Target, a HEAT repeat domain-containing protein from Cyanophyceae (possibly a single domain of it): MRKSAIQVLQKIPDARLLSTLIQTLADEYSDERKEAAIALGNLGNSDAISALQQALDDCDREVTIQAQRAIEKITLSNRLVR

Starting antibody Fv: VH: QVQLQESGPGLVKPSETLSLTCTVSGGSVISSNYAWGWIRQPPGKGLEWIGSIDYSGRTDYNPSLKSRVTISVDTSKNQFSLKMNSMTAADTAVYYCARVEVRERGGRYPYGSVPVDYWGQGTLVTVSS VL: QSALTQPPSVSGAPGQRVAISCTGSSASILLLRIVHWYQQLPRTAPKLLIYGNNKRASGVPDRFSGSQSGTSASLVITGLQPEDEADYFCQSFGYSLGLHVFGTGTKVTVL

Here is the predicted structure of the unmutated complex.
Amino acid sequence: MRKSAIQVLQKIPDARLLSTLIQTLADEYSDERKEAAIALGNLGNSDAISALQQALDDCDREVTIQAQRAIEKITLSNRLVR
Amino acid sequence: QVQLQESGPGLVKPSETLSLTCTVSGGSVISSNYAWGWIRQPPGKGLEWIGSIDYSGRTDYNPSLKSRVTISVDTSKNQFSLKMNSMTAADTAVYYCARVEVRERGGRYPYGSVPVDYWGQGTLVTVSS
Amino acid sequence: QSALTQPPSVSGAPGQRVAISCTGSSASILLLRIVHWYQQLPRTAPKLLIYGNNKRASGVPDRFSGSQSGTSASLVITGLQPEDEADYFCQSFGYSLGLHVFGTGTKVTVL
Repeated sequence: MRKSAIQVLQKIPDARLLSTLIQTLADEYSDERKEAAIALGNLGNSDAISALQQALDDCDREVTIQAQRAIEKITLSNRLVR
Repeated sequence: QVQLQESGPGLVKPSETLSLTCTVSGGSVISSNYAWGWIRQPPGKGLEWIGSIDYSGRTDYNPSLKSRVTISVDTSKNQFSLKMNSMTAADTAVYYCARVEVRERGGRYPYGSVPVDYWGQGTLVTVSS
Repeated sequence: QSALTQPPSVSGAPGQRVAISCTGSSASILLLRIVHWYQQLPRTAPKLLIYGNNKRASGVPDRFSGSQSGTSASLVITGLQPEDEADYFCQSFGYSLGLHVFGTGTKVTVL
């Protein structure tokens, strides 16, 4: 997933988008946490890995699955880019 | 003290549907602290998770079994059930019903940390013509 | 194959120490983040022995202990007693699979 496409759609700096999505991993609603994990995976920024690893401890099954998928997506994306 | 008891046939013909029921006593199937699961153990082999259902009716199924498994709750009888279609000899196993603790004091367990805190006695299901 | 491998058997004399390993497959990226252990006495259902890596279930003697590191976990029984003769299973969650997985099981024999 190209980082620039997500950044254009949201029209905010990549660093602020990253921090906002990481904060959303702690939202009270599991749907928001799930969507944040998906978006972090699409963003492809490896700085999200630590927060996504913590999201593996979520009480909601879908959040944990999407956190793992996001970690895998980021890891593969960074390898392919270089 | 909670008690779980399986009931159902011990013999099932190939291609037929297994139907098992677990009766819960000493607790409620609609408690938000627990999910209710099914686990099986082929003779002389390890344990395999089949699936679970929680108080709100949300189900989690083993992906390799999902197409032929249904878990349901009957709140009026304080029971939960397993149906498994298209049985084969490979499905011969002891079937356990189980209580899964989803809440600990002060909060919910992480999903990957939920222990099975009570098991039924198990019922052998043999698939044979 | 099972995602969690245990030795098929271990044995010890009364009073001795035995250890049971539980090893995740690296291919599944099965991080043994939280591991539970179950004891299955002969001809009985399993029962919870250790949960959350190292916490003993109610009534479990302190001679049972658990630990976890990376893709491996261990159940240790010190001061082995005849009543400890049973099958022991580990359990963890396979995040990539979306599935709770059990170990292959270990028979403990008291000599």

Binder residues carry H: or L: for the heavy or light chain and are numbered sequentially along each, not by an antibody scheme. Unprefixed residues belong to the target. Every structure and outcome here was predicted, and none was measured.

The site ran from a helix bearing Gln53, Leu56 and Asp57, through the loop Asp58–Cys59–Asp60, into a helix bearing Arg61, Thr64, Ile65, Gln68, Arg69 and Glu72. In the starting model, CDR-H3 lay along the acidic loop, CDR-H2 formed salt bridges with Asp60 and Arg61, CDR-L1 reached Leu56 and Asp57, and CDR-L3 met both helices.

## Round 1

L:Leu31→Ala was computed to be favorable. Neither side chain at this CDR-L1 position made steady contact with the target, so the contacts did not explain the gain. The alanine was carried into the working design.

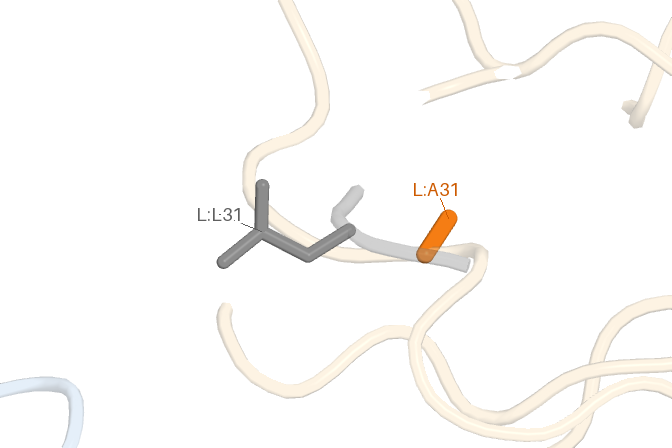
L:Leu31→Ala, with no target residue near enough to draw; close-ups show old side chains in gray, new ones in orange and target residues in blue. Dashes in these pictures mark polar contacts in a single prediction; the text counts only contacts that most of the models share.

## Round 2

For L:Leu97→Phe, the predicted effect was strongly negative. The CDR-L3 leucine had no steady contact to lose, yet the variant could not be placed confidently on the target. The rigid ring may have been hard to accommodate in the loop as it then stood. Leucine stayed.

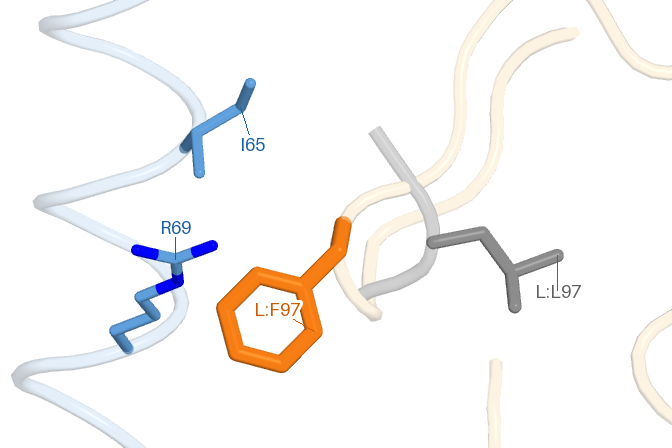
L:Leu97→Phe, overlaid on the earlier pose beside target Ile65 and Arg69.

## Round 3

L:Ser28→Ile was computed to be about neutral. This CDR-L1 position stayed clear of the target with either residue, which probably left the added hydrophobic surface nothing to pack against. The working design kept serine.

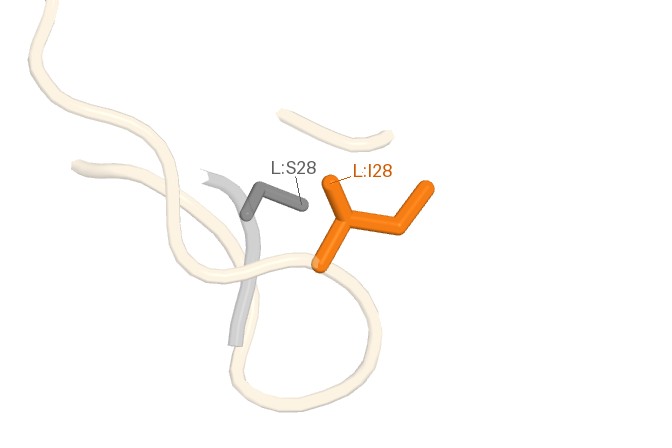
L:Ser28→Ile, with no target residue close enough to show.

## Round 4

L:Arg33→Ala was predicted to destabilize the complex severely. The CDR-L1 arginine had packed against Leu56 and formed a salt bridge with Asp57, and without it no reliable pose emerged. Arginine offers both a long aliphatic stem and a positive tip, which likely suited this pairing of a hydrophobic and an acidic residue. Alanine supplied neither reach nor charge and was dropped.

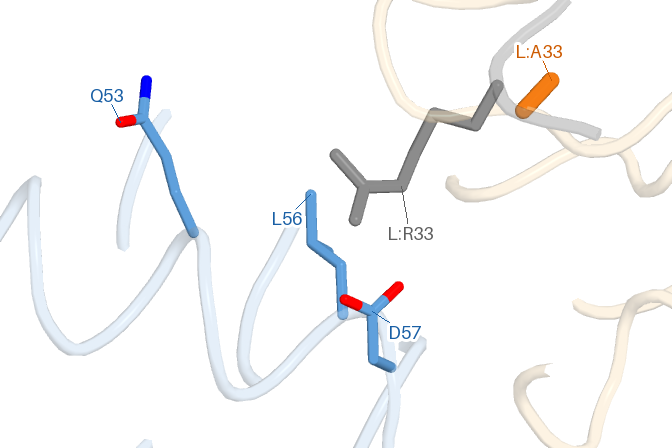
L:Arg33→Ala, overlaid on the earlier pose with target Gln53, Leu56 and Asp57.

## Round 5

Together, H:Pro110→Val and L:Phe93→Ile were computed to be highly unfavorable. The CDR-H3 proline had rested against Asp57, while the CDR-L3 phenylalanine only grazed Thr64. The variant had no dependable pose and was discarded. Losing proline's backbone constraint could have loosened CDR-H3, and losing the aromatic ring could have reshaped CDR-L3, but the two effects could not be separated.

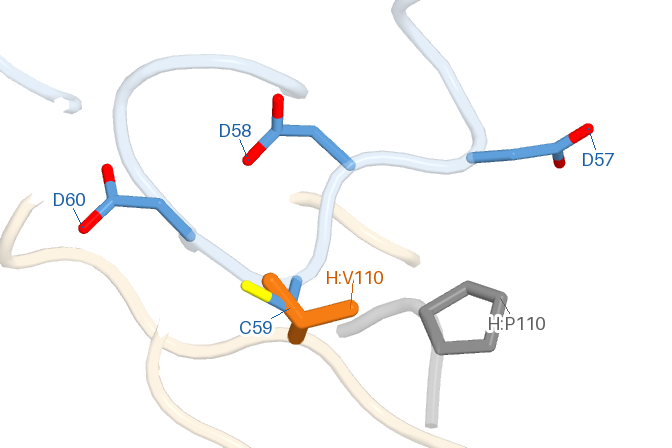
H:Pro110→Val, overlaid on the earlier pose along target Asp57, Asp58, Cys59 and Asp60.

## Round 6

The predicted effect of H:Arg58→Tyr with L:Tyr95→Ser was sharply negative. The CDR-H2 arginine had formed a salt bridge with Asp60, and the CDR-L3 tyrosine had packed across Leu56, Thr64 and Gln68. The pair removed a charge from one place and a broad ring from another, leaving the binding position uncertain. Either loss might have been enough, and neither mutation was kept.

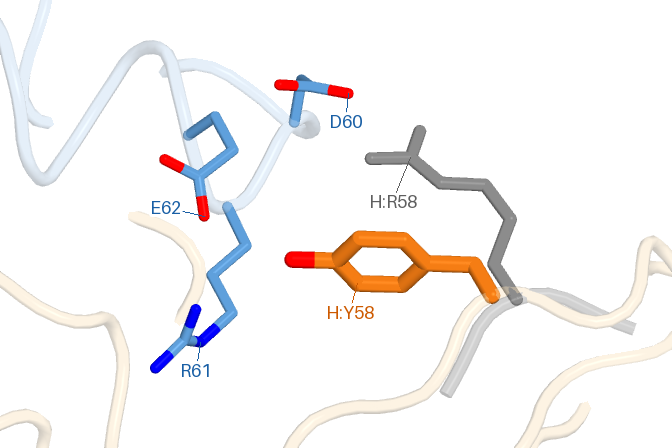
H:Arg58→Tyr, overlaid on the earlier pose near target Asp60, Arg61 and Glu62.

## Round 7

On its own, L:Tyr95→Asn was predicted to destabilize the complex greatly. No trustworthy pose replaced the one in which tyrosine covered Leu56, Thr64 and Gln68. Asparagine can form hydrogen bonds, but it was probably too short to span the two helices. Tyrosine was retained.

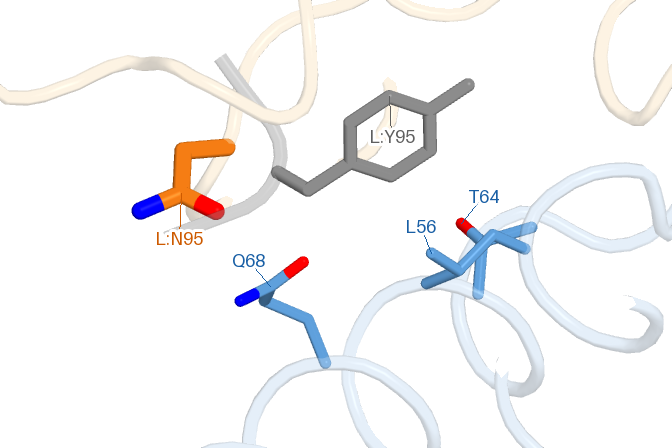
L:Tyr95→Asn with target Leu56, Thr64 and Gln68.

## Round 8

Combining H:Val114→Ile and L:Leu32→Gly was computed to be very unfavorable. Neither original residue, in CDR-H3 and CDR-L1 respectively, steadily touched the target, so lost contacts did not account for the unresolved pose. A flexible glycine next to L:Arg33 might have unsettled that residue, although the isoleucine could also have been responsible. Both were set aside.

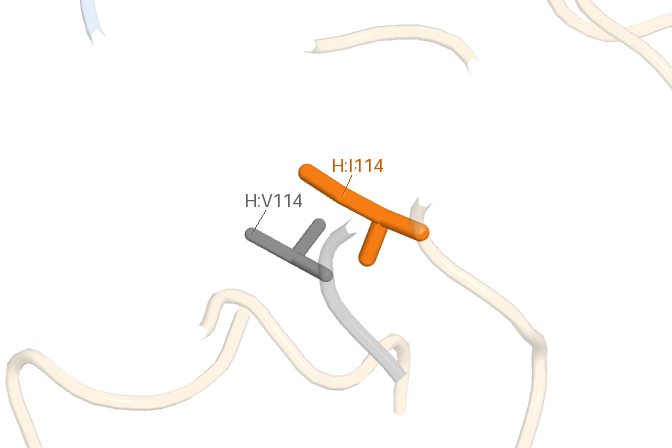
H:Val114→Ile, with no target residue within drawing range.

## Round 9

H:Pro110→Ile paired with L:Phe93→Leu had a large negative predicted effect. As in round 5, the proline against Asp57 and the ring skimming Thr64 gave way to branched aliphatic residues, and the complex could not be modelled with confidence. Hydrophobicity alone apparently did not replace the shape of at least one of them. The working design was unchanged.

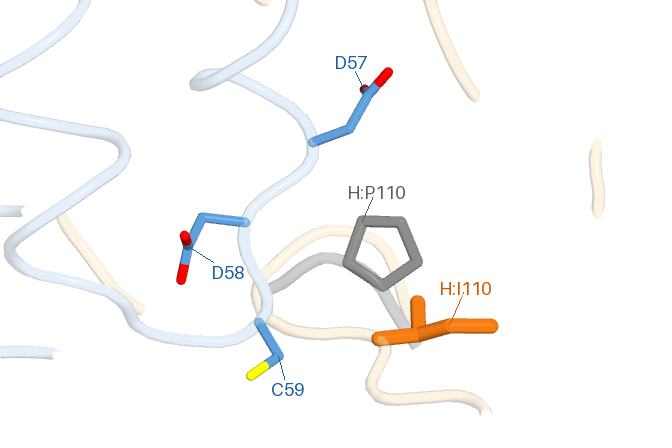
H:Pro110→Ile, overlaid on the earlier pose by target Asp57, Asp58 and Cys59.

## Round 10

L:Tyr95→Leu was computed to be strongly unfavorable. Leucine might seem a natural partner for Leu56, but no convincing pose survived the exchange. Taken with the asparagine result, this suggested that the patch of Leu56, Thr64 and Gln68 needed tyrosine's length and flat face, and perhaps its hydroxyl. Tyrosine again stayed.

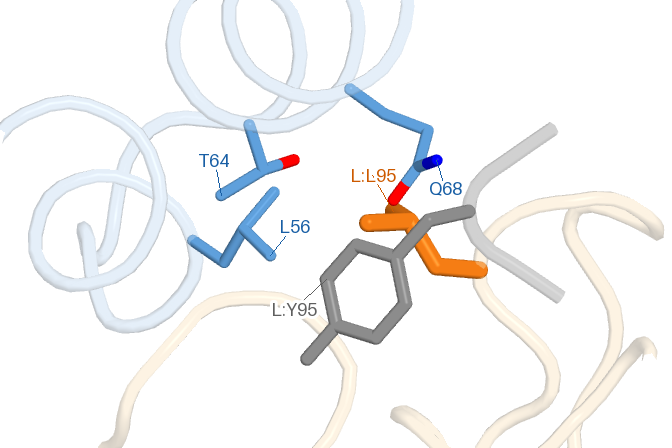
L:Tyr95→Leu facing target Leu56, Thr64 and Gln68.

## Round 11

H:Arg58→Lys and H:Pro110→Met were jointly predicted to destabilize the complex by a wide margin. The original residues had engaged Asp60 and Asp57, respectively, and the variant found no well-defined pose. Lysine preserved the charge but lacked arginine's forked hydrogen-bonding group, while methionine freed the backbone. Since every variant lacking this proline had fared badly, lysine could not be singled out. The pair was not adopted.

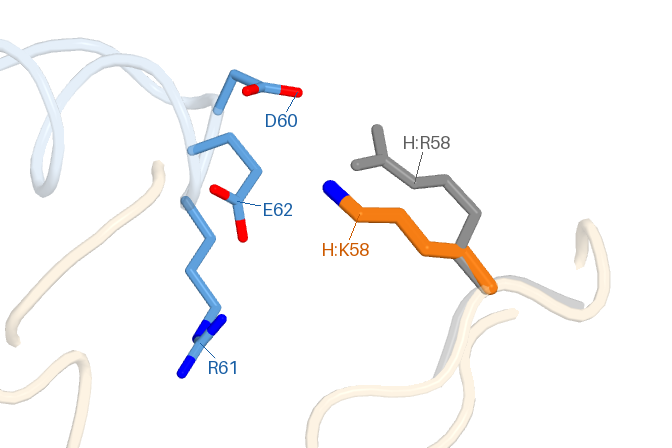
H:Arg58→Lys, overlaid on the earlier pose next to target Asp60, Arg61 and Glu62.

## Round 12

For H:Val100→Ile with H:Tyr109→Leu, the predicted effect was positive. Within CDR-H3, position 100 remained away from the target, and position 109 only brushed Cys59 before and after. The contacts therefore offered no explanation, though better packing within the loop was a possibility. Both mutations entered the working design, with the credit undivided.

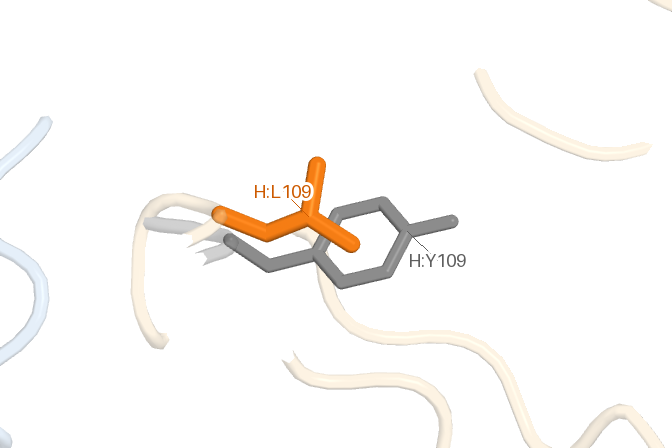
H:Tyr109→Leu, with no target residue near enough to include.

## Round 13

L:Gly94→Ala was predicted to stabilize the complex. Neither residue made steady contact itself, but its CDR-L3 neighbors changed theirs: the backbone of L:Leu97 gained a hydrogen bond to Arg61, and L:Ser96 lost its bond to Glu72. Alanine restricts the backbone more than glycine does and may have settled the loop toward Arg61. It was carried forward.

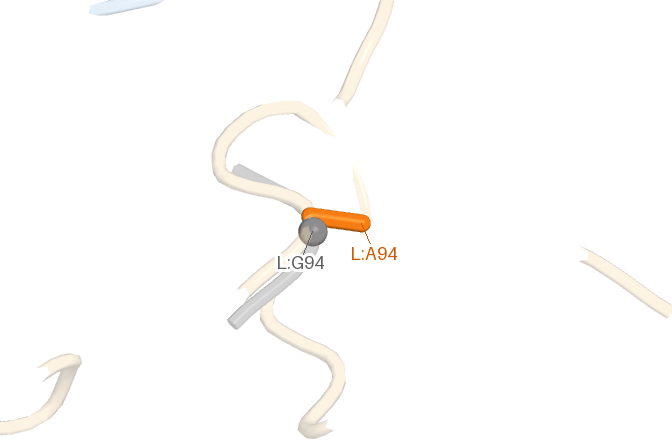
L:Gly94→Ala, with no target residue close enough to appear.

## Round 14

L:Leu97→Phe, tried on the updated working design, had essentially no predicted effect. The backbone hydrogen bond to Arg61 persisted, as it could with either side chain, and L:Ser96 regained its bond to Glu72 without a clear benefit. The contrast with round 2 suggested that tolerance of the ring depended on the intervening mutations, perhaps the nearby L:Ala94. Leucine remained.

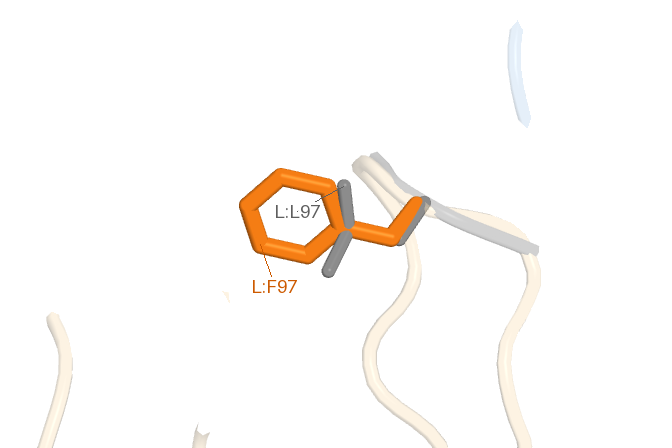
L:Leu97→Phe, with no target residue drawn because none lies close enough.

## Round 15

H:Tyr111→Asp was computed to be deeply unfavorable. This CDR-H3 tyrosine had packed against Cys59 and Arg61 while its backbone hydrogen-bonded to that of Asp58. With aspartate, the pose could no longer be established. Although a carboxylate could in principle pair with Arg61, it gave up the ring's packing and was probably repelled by Asp58 and Asp60. It was not kept.

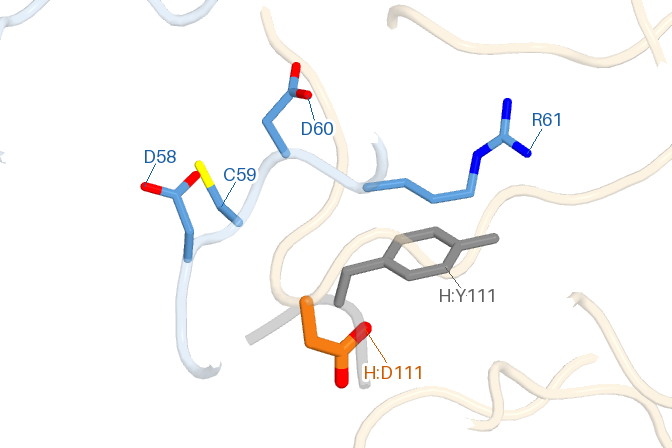
H:Tyr111→Asp among target Asp58, Cys59, Asp60 and Arg61.

## Round 16

The predicted effect of H:Pro110→Thr with H:Tyr111→Glu was heavily negative. The pair replaced both the proline against Asp57 and the tyrosine against Cys59 and Arg61, and no credible pose resulted. Glutamate likely met the same difficulty as aspartate beside the acidic loop, though the missing proline may have contributed. Both mutations were dropped.

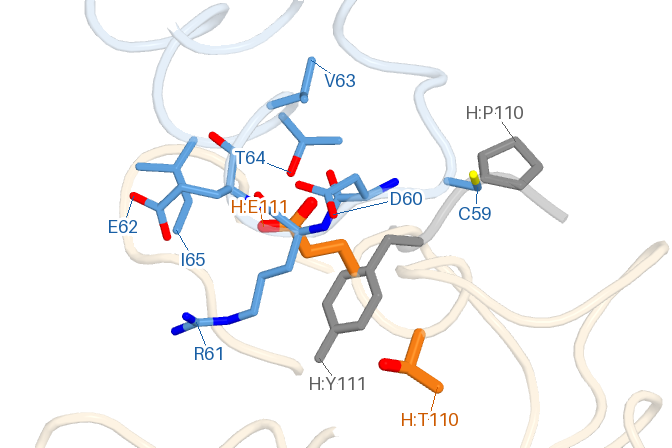
H:Pro110→Thr and H:Tyr111→Glu, overlaid on the earlier pose beside the target stretch from Cys59 to Ile65.

## The final design

The best design was the one from round 13, carrying L:Leu31→Ala, H:Val100→Ile, H:Tyr109→Leu and L:Gly94→Ala. It was computed to be far more favorable than the start, with moderate confidence in the modelled interface.

Final sequence: VH: QVQLQESGPGLVKPSETLSLTCTVSGGSVISSNYAWGWIRQPPGKGLEWIGSIDYSGRTDYNPSLKSRVTISVDTSKNQFSLKMNSMTAADTAVYYCARIEVRERGGRLPYGSVPVDYWGQGTLVTVSS VL: QSALTQPPSVSGAPGQRVAISCTGSSASILALRIVHWYQQLPRTAPKLLIYGNNKRASGVPDRFSGSQSGTSASLVITGLQPEDEADYFCQSFAYSLGLHVFGTGTKVTVL

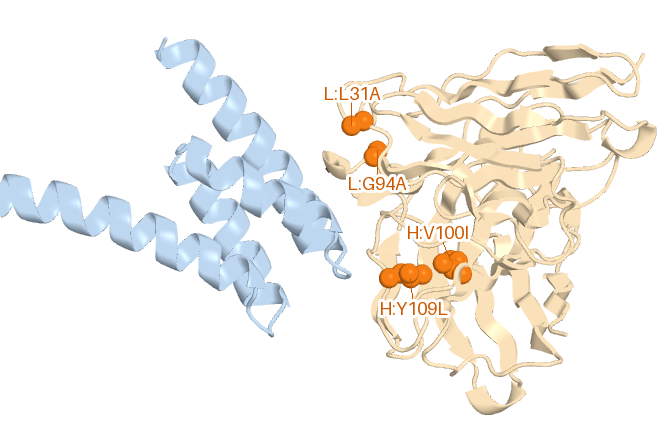
The whole final complex, with the target in pale blue, the binder in pale orange and side chains that differ from the start as orange spheres.

## What the target wants

The predictions favored meeting the target's acidic stretch with positive charge and flanking it with aromatic rings. Single mutations most clearly supported L:Arg33, long and cationic against Leu56 and Asp57; L:Tyr95, broad and flat against Leu56 and Gln68; and H:Tyr111, against Cys59 and Arg61. H:Arg58 opposite Asp60 and H:Pro110 against Asp57 also appeared worth preserving, although they were only changed in pairs.

Arg61 was a hub in the final model, hydrogen-bonding to the backbones of L:Leu97 and L:Gly98 and packing against H:Asp60. That residue was never varied, nor was H:Arg108, which lay against Cys59.

The predictions disfavored shortening L:Arg33, replacing L:Tyr95 with smaller residues whether polar or hydrophobic, and putting an acid at H:111. The computed gains came from aliphatic substitutions at loop positions with little or no target contact, though other changes at such positions were neutral or very costly. The favored approach was to keep the charged and aromatic contacts intact and adjust the loops that present them.